# Mutating a minibinder against a Pasteurella multocida NlpC/P60 family protein

The target is an NlpC/P60 family protein from Pasteurella multocida.

Target sequence: FMPAVTAIPDLYGRKFIHGMTDCYGFVRDWYQQELGIELPNYNRVDGWWNEGENLYVDNFENAGFYQVDDLQVGDMIVMQINATVPNHAGVYLGDGLIGHHLYGRFSSKDVYGQFYRDRTTHIMRHKKNTAQG

Starting binder sequence: RIDLIRRLLREGRFEEAEDEMNEFLFSRQERYVRRFERRHGREPTARDMRRYFREMDAYQPEFSKMAAEIRRLQ

Predicted structure:
Amino acid sequence: FMPAVTAIPDLYGRKFIHGMTDCYGFVRDWYQQELGIELPNYNRVDGWWNEGENLYVDNFENAGFYQVDDLQVGDMIVMQINATVPNHAGVYLGDGLIGHHLYGRFSSKDVYGQFYRDRTTHIMRHKKNTAQG
Amino acid sequence: RIDLIRRLLREGRFEEAEDEMNEFLFSRQERYVRRFERRHGREPTARDMRRYFREMDAYQPEFSKMAAEIRRLQ
Repeated sequence: FMPAVTAIPDLYGRKFIHGMTDCYGFVRDWYQQELGIELPNYNRVDGWWNEGENLYVDNFENAGFYQVDDLQVGDMIVMQINATVPNHAGVYLGDGLIGHHLYGRFSSKDVYGQFYRDRTTHIMRHKKNTAQG
Repeated sequence: RIDLIRRLLREGRFEEAEDEMNEFLFSRQERYVRRFERRHGREPTARDMRRYFREMDAYQPEFSKMAAEIRRLQ
């Protein structure tokens, strides 16, 4: 039998597992749970955005995102943390908070502070989440 | 640690305040996980972490206000 609690209510507190419960997995599940929007599950093995190619924009555009210059709740924040290419993403929750799943940590809500803002490479908005901007 | 964050905000040291807020969040999660492992002899699951995140939600209104104020002042 399967535990009833493995699917939806537990956005936070997940262990990091590449290709499963990872930074993009958090974004996918947030979008499904909070907006009812199903994002594609890219079945590439770990680090498809870490392969040294700048393909993340194409993949995110195929998922329905486009780049913006401002912040709105639900925007995907793409970051580069201790890497030579973008390697992390989270969801802007409003009020200066980010929901994300940082490598080596449990998924969590954190302050979208200067550390993360300095390392943000793209802010991307989903076409289905563009009612306010 | 909260008192330090508030002092940093009053002094206009917004980047340091943000860093301390995140350090507070990270260190409390780490402490909770270590205590859980010591008490139960296993790593917590997402269900086990629900209590931790519920407790941290009690801090969230204050942290959200501080983060929003910093963004407004920048």

All structures here are computed, as is every judgment that a mutation strengthens, weakens or preserves binding; nothing is measured.

## Around target Phe106 and the Asp10 to Lys15 loop

When V33R and F53M are introduced into the starting design, predicted binding is greatly improved. The starting design has no reliable placement on the target. Now Arg33, in the binder's second helix, lies against target Phe106, and Met53, in the third, rests on target Tyr12 and Gly13. Arginine can reach an aromatic ring that valine may be too short for, and flexible methionine may fit the loop better than phenylalanine, though their contributions cannot be separated. This mutant becomes the incumbent.

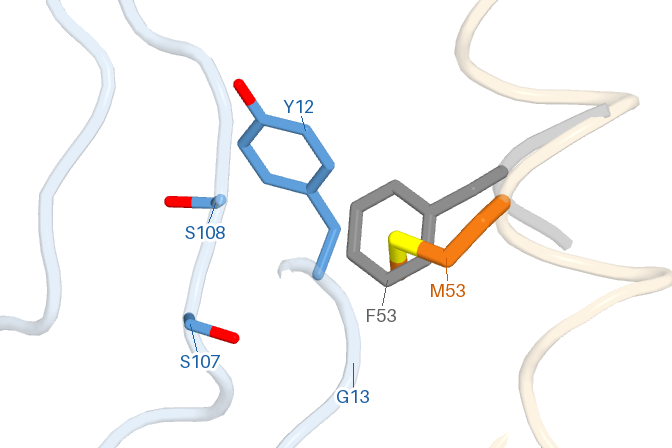
F53M beside target Tyr12, Gly13, Ser107 and Ser108, with the old side chain gray, the new one orange and target residues blue. Dashes in these pictures mark polar contacts in a single prediction; the discussion ignores those that don't recur across predictions.

R50E with M53L likely disfavors complex formation strongly. In the incumbent, binder Arg50 forms a salt bridge with target Asp10; the mutant cannot be placed with confidence. Glutamate would face a like charge, a plausible cause, although leucine also changes the shape offered to target Tyr12 and Gly13. The incumbent stays.

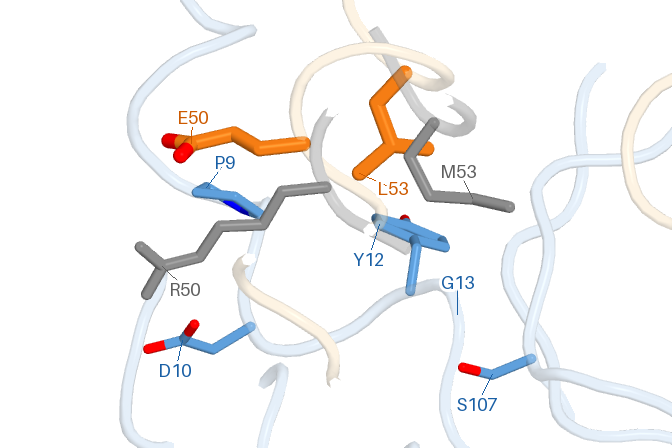
M53L and R50E near target Asp10, Tyr12 and Gly13.

With Q29R and A46E introduced, predicted affinity falls. Binder residue 29 trades packing on target Phe106 for a salt bridge with Asp110 and a hydrogen bond to the Lys109 backbone. Binder Glu46 keeps alanine's contact with target Arg14 and adds packing and a backbone hydrogen bond at Lys15. However, binder Glu43 loses its salt bridge to that lysine, and binder Gln60 its hydrogen bond to target Lys109. The new polar contacts apparently fail to repay the lost ones, and neither mutation is kept.

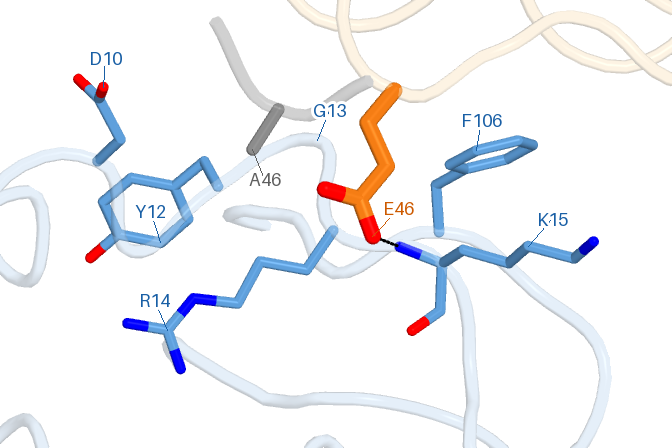
A46E with target Arg14, Lys15 and their neighbors.

On this prediction, Q29N and M49F would make binding weaker. Shortening binder Gln29 to asparagine takes it off target Phe106 and leaves it grazing Ser108. Binder Phe49 covers target Gly13 and Phe106 as methionine does, while binder Arg50 stops packing on target Asp10. Either the shorter reach or the stiffer ring could be responsible, and both are dropped.

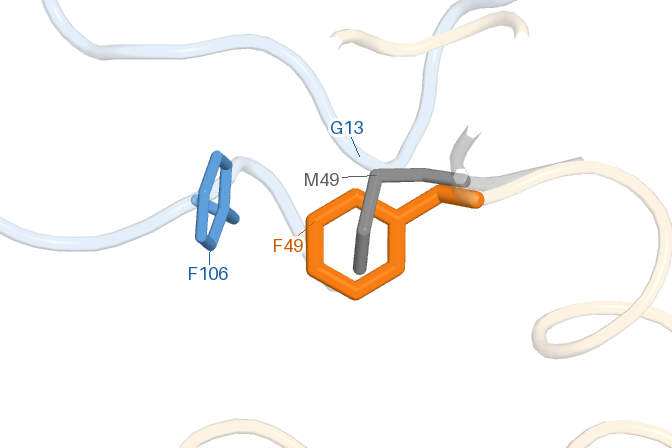
M49F beside target Gly13 and Phe106.

When F26M and A46N enter the incumbent, modelled binding is greatly weakened. Binder Phe26 ordinarily lies against target Arg105, and binder Ala46 against target Arg14, but the mutant has no dependable docking position. Methionine removes a flat face suited to arginine, and asparagine adds polar bulk where a methyl group sits. Neither is retained.

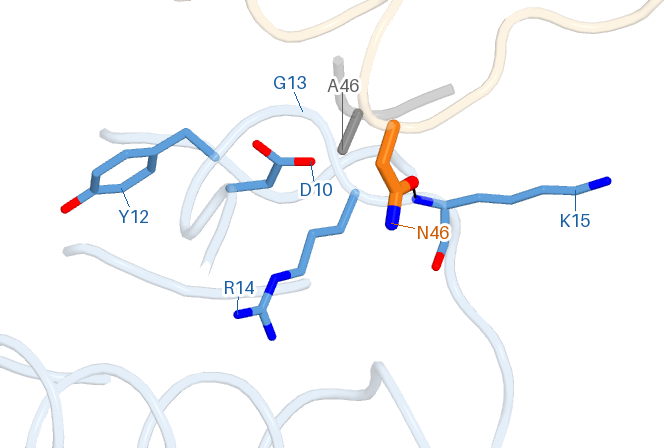
A46N near target Asp10, Arg14 and Lys15.

## Along the target's Lys109 to Val111 strand

M21G with D57E likely works strongly against complex formation, and is discarded. No trustworthy complex emerges. Glycine removes the side chain that binder Met21 lays on target Val111 and may also loosen the second helix. That seems a larger disturbance than lengthening binder Asp57, which only brushes target Lys109, but the pair does not isolate it.

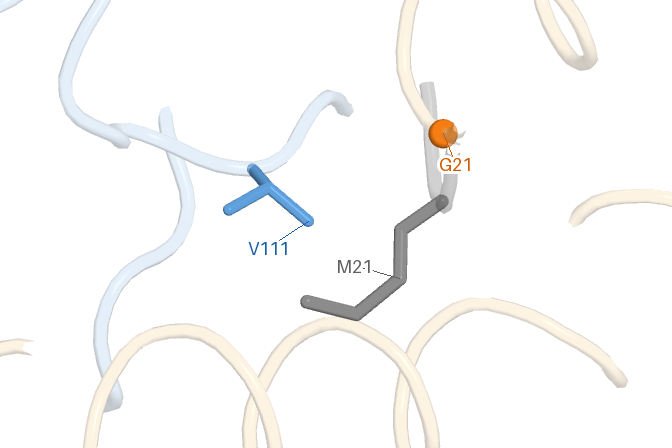
M21G beside target Val111.

With L25Y and R33M introduced, computed affinity drops sharply, and the incumbent stands. The binder's placement again becomes uncertain. Binder Leu25 sits at the edge of contact with target Lys109 and Asp110, where tyrosine may not fit. Methionine at binder position 33 gives up the charged group that could favor the ring of target Phe106.

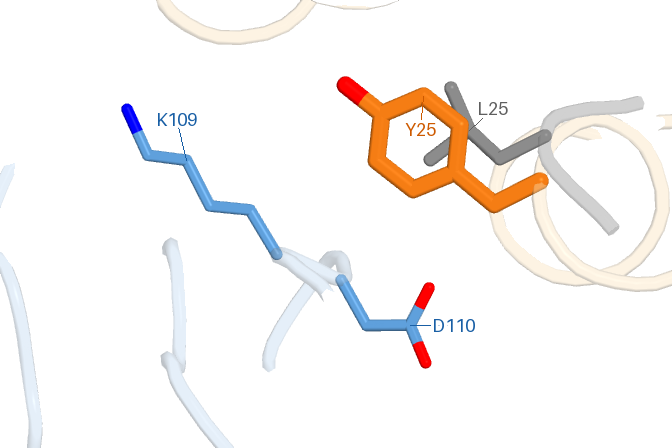
L25Y near target Lys109 and Asp110.

## The flanks, from target Arg14 to Leu97

On this prediction, Q29I and A46N would make binding much weaker. Binder Ile29 still touches target Phe106, and binder Asn46 still touches target Arg14, so the contacts do not explain the loss. Both mutants containing A46N fare very poorly, which casts suspicion on it without proving the case. The pair is set aside.

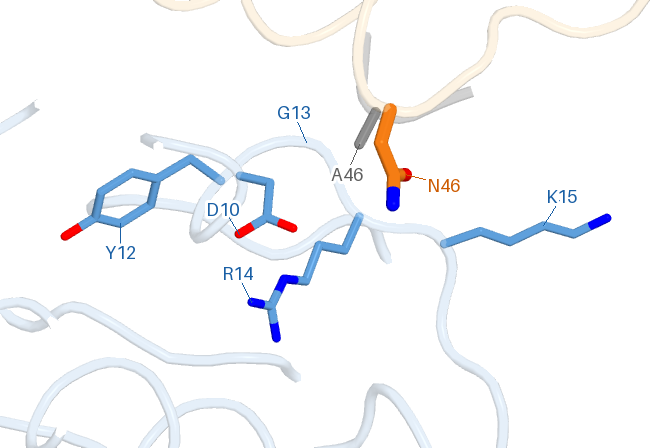
A46N with target Arg14 and the surrounding loop.

When F26Y and S64H are introduced, predicted binding is weakened. Binder Tyr26 preserves the contact with target Arg105, and binder His64 packs on target Leu97, which serine hardly reaches. Yet binder Gln60 loses its hydrogen bond to target Lys109, and binder Ala67 leaves target Gly96. The larger histidine may push this part of the third helix away. The incumbent is unchanged.

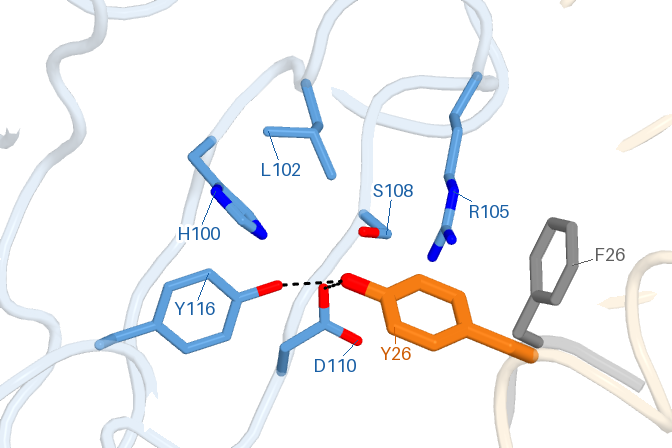
F26Y among target His100, Arg105, Asp110 and Tyr116.

S64K with Q74H likely carries a large penalty for complex formation. The prediction settles on no reliable arrangement. Lysine puts a long, charged side chain where binder Ser64 skims target Asp95 and Leu97, and histidine replaces the binder's terminal Gln74, which hydrogen bonds to target Arg117. Crowding or the loss of that bond could matter; neither mutation goes forward.

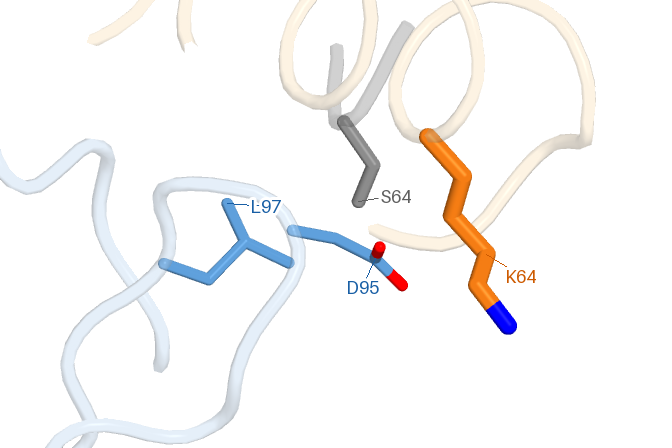
S64K near target Asp95 and Leu97.

## The third helix and the loop before it

With R50F and Q60E introduced, predicted affinity falls steeply, and the mutant is rejected. Its position on the target is unresolved. Phenylalanine cannot replace the salt bridge from binder Arg50 to target Asp10. Glutamate at binder position 60 might pair with target Lys109, but it also brings a charge beside target Leu97, where glutamine packs.

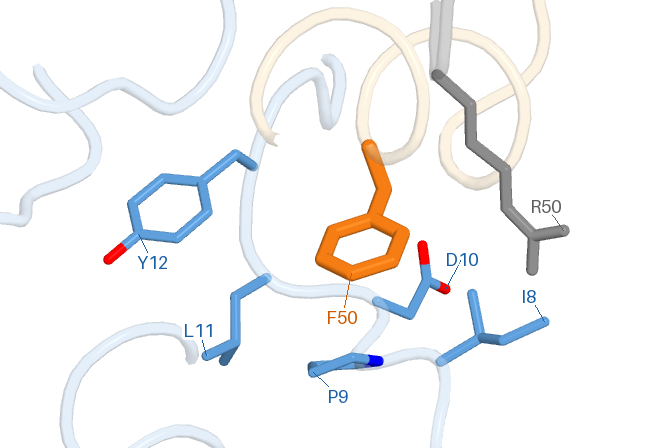
R50F with target Pro9, Asp10 and Tyr12.

On this prediction, M53I and Q60L would make binding much stronger. Binder Ile53 keeps the packing on target Tyr12 and Gly13 with a more rigid side chain. Binder Leu60 gives up glutamine's hydrogen bond to target Lys109 and packs against both that lysine and Leu97, a sensible match because lysine's stem is nonpolar.

Elsewhere, binder Asn22, Ala46 and Phe63 gain contact with target Asp110, Asp10 and Val111, respectively. Binder Glu18 loses a salt bridge to target Arg117, and binder Ala67 leaves target Gly96. The binder seems to reseat on a better nonpolar fit, with the credit belonging to the pair. This mutant becomes the incumbent, carrying Arg33 with it.

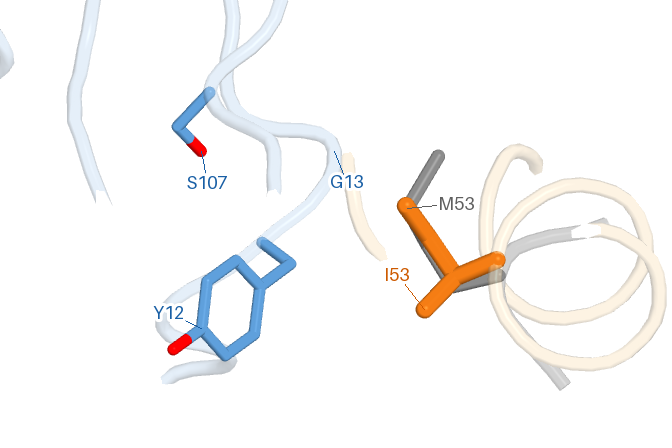
M53I beside target Tyr12, Gly13 and Ser107.

When E43M and R47K are introduced into the new incumbent, modelled binding is essentially unchanged. In the binder's loop, Met43 forfeits glutamate's salt bridge to target Lys15 but still packs there and also reaches Phe106, perhaps an even trade. Binder Lys47, like the arginine, makes only glancing contact with target Asp10. The incumbent keeps its place.

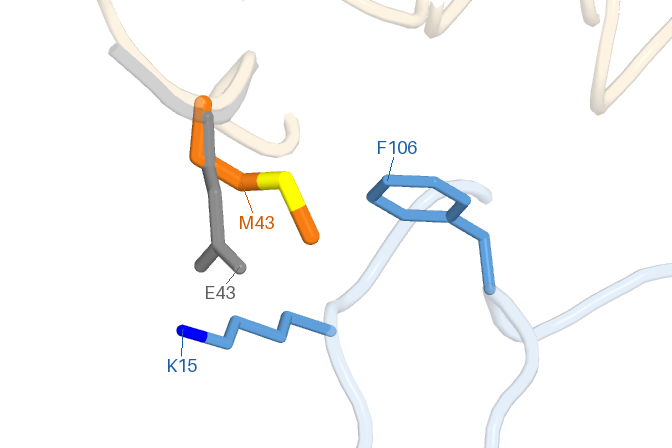
E43M with target Lys15 and Phe106.

F26D with R47L likely disfavors complex formation. Binder Asp26 adds a salt bridge to target Arg105, while binder Leu47 remains marginal at target Asp10. Meanwhile, binder Asn22 stops packing on target Asp110, and binder Ala46 on target Asp10. An exposed charge pair may be a poor substitute for a broad aromatic face. Both mutations are left behind.

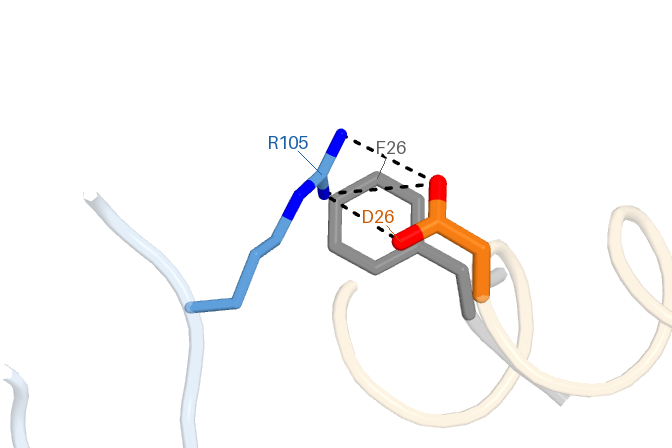
F26D beside target Arg105.

With P44G and R50Q introduced, computed affinity falls a long way. Binder Pro44 packs on target Phe106 and binder Arg50 pairs with target Asp10, whereas neither replacement holds a stable contact. Binder Ala46 also loses target Asp10 and Arg14, and binder Ile53 loses target Gly13. A floppier loop and a missing charge pair plausibly release this whole end of the helix, so the incumbent remains.

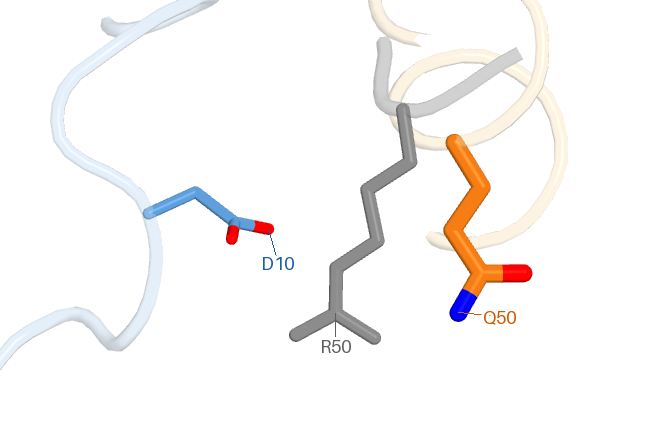
R50Q near target Asp10.

## The second helix and target Gly113 to Asp118

On this prediction, E15P and I53A would make binding weaker. Binder Pro15 still touches target Gln114 and removes a negative charge near target Asp118, though proline can strain a helix. Binder Ala53 appears too short to hold target Tyr12 and Gly13. Binder Gln29 also loses its hydrogen bond to the target's Phe106 backbone, and binder Ala46 its contact with target Asp10. The mutant is not adopted.

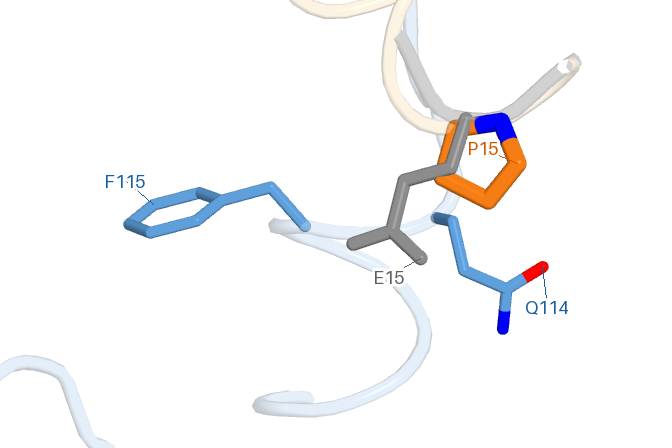
E15P next to target Gln114 and Phe115.

When N22I and M49F are introduced, predicted binding is greatly weakened. Binder Asn22 packs on target Asp110 and Val111 and hydrogen bonds to the Val111 backbone; isoleucine cannot make that bond and contacts target Tyr116 instead. Binder Phe49 again matches methionine's partners. Binder Leu25 gains target Asp110, but binder Ala46 loses target Arg14. The missing backbone bond is a reasonable suspect, although M49F also appears in an earlier weakened mutant. Neither is kept.

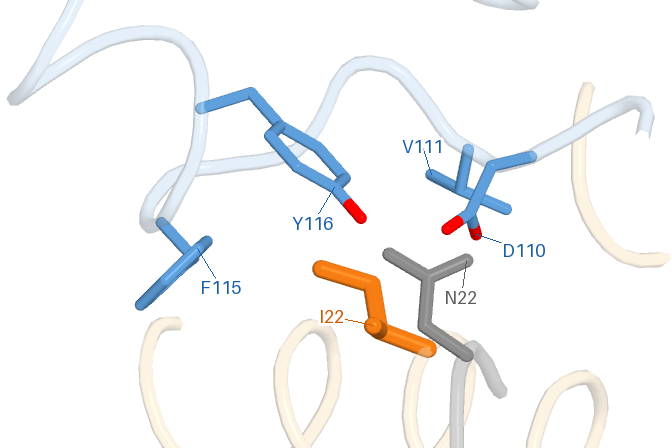
N22I among target Asp110, Val111 and Tyr116.

E18R with Q29R likely disfavors complex formation heavily, and the incumbent holds. No convincing bound structure results. Binder Glu18 normally packs on target Gly113 and hydrogen bonds to the Gln114 backbone, while binder Gln29 both packs on target Phe106 and bonds to its backbone. Arginines may be unable to reproduce these close fits, and they add positive charge near target Arg117 and Arg105.

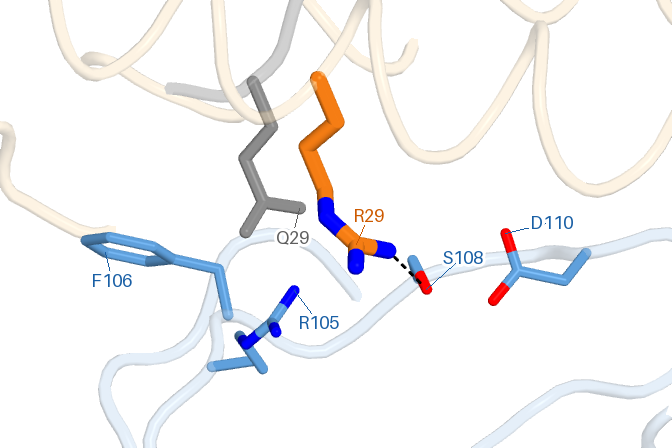
Q29R near target Arg105, Phe106 and Asp110.

## What the target asks of a binder

The best design overall carries V33R, F53I and Q60L. It has a confidently modelled interface and is predicted to bind far better than the start.

Final binder sequence: RIDLIRRLLREGRFEEAEDEMNEFLFSRQERYRRRFERRHGREPTARDMRRYIREMDAYLPEFSKMAAEIRRLQ

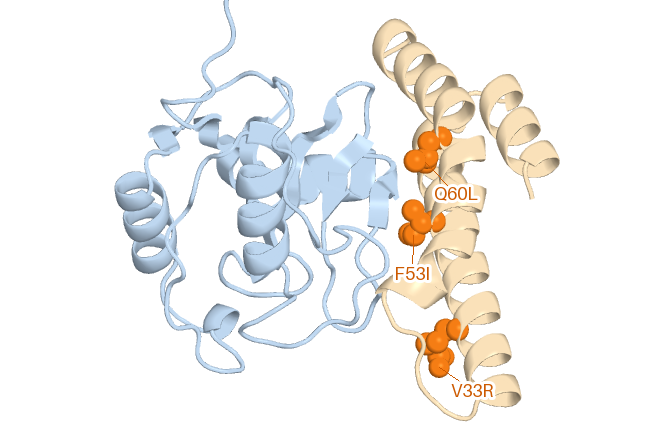
The whole final complex, with the target pale blue, the binder pale orange and side chains that differ from the start as orange spheres.

Since every mutant pairs its mutations, preferences at single positions remain inferences. The predictions favor nonpolar packing along the target's strand and loop: binder Ile53 on target Tyr12 and Gly13, Leu60 on Leu97 and Lys109, and Met21 and Phe63 on Val111. They favor surrounding target Phe106 with binder Gln29, Arg33, Pro44 and a flexible Met49, with phenylalanine at binder position 26 against target Arg105.

Among polar contacts, the predictions favor a positive binder Arg50 opposite target Asp10, as every mutant replacing it fares far worse. They also favor hydrogen bonds from binder Glu18, Asn22 and Gln29 to the target backbone. Binder positions 43 and 47 look more tolerant, accepting methionine and lysine together.

The predictions argue against enlarging binder Ala46 or Ser64, stripping down the side chains at 21, 44 or 53, and placing a ring at 49. They also discourage trading an existing fit for a new salt bridge, since the mutants that gain one at binder position 26 or 29 are still predicted to bind more weakly.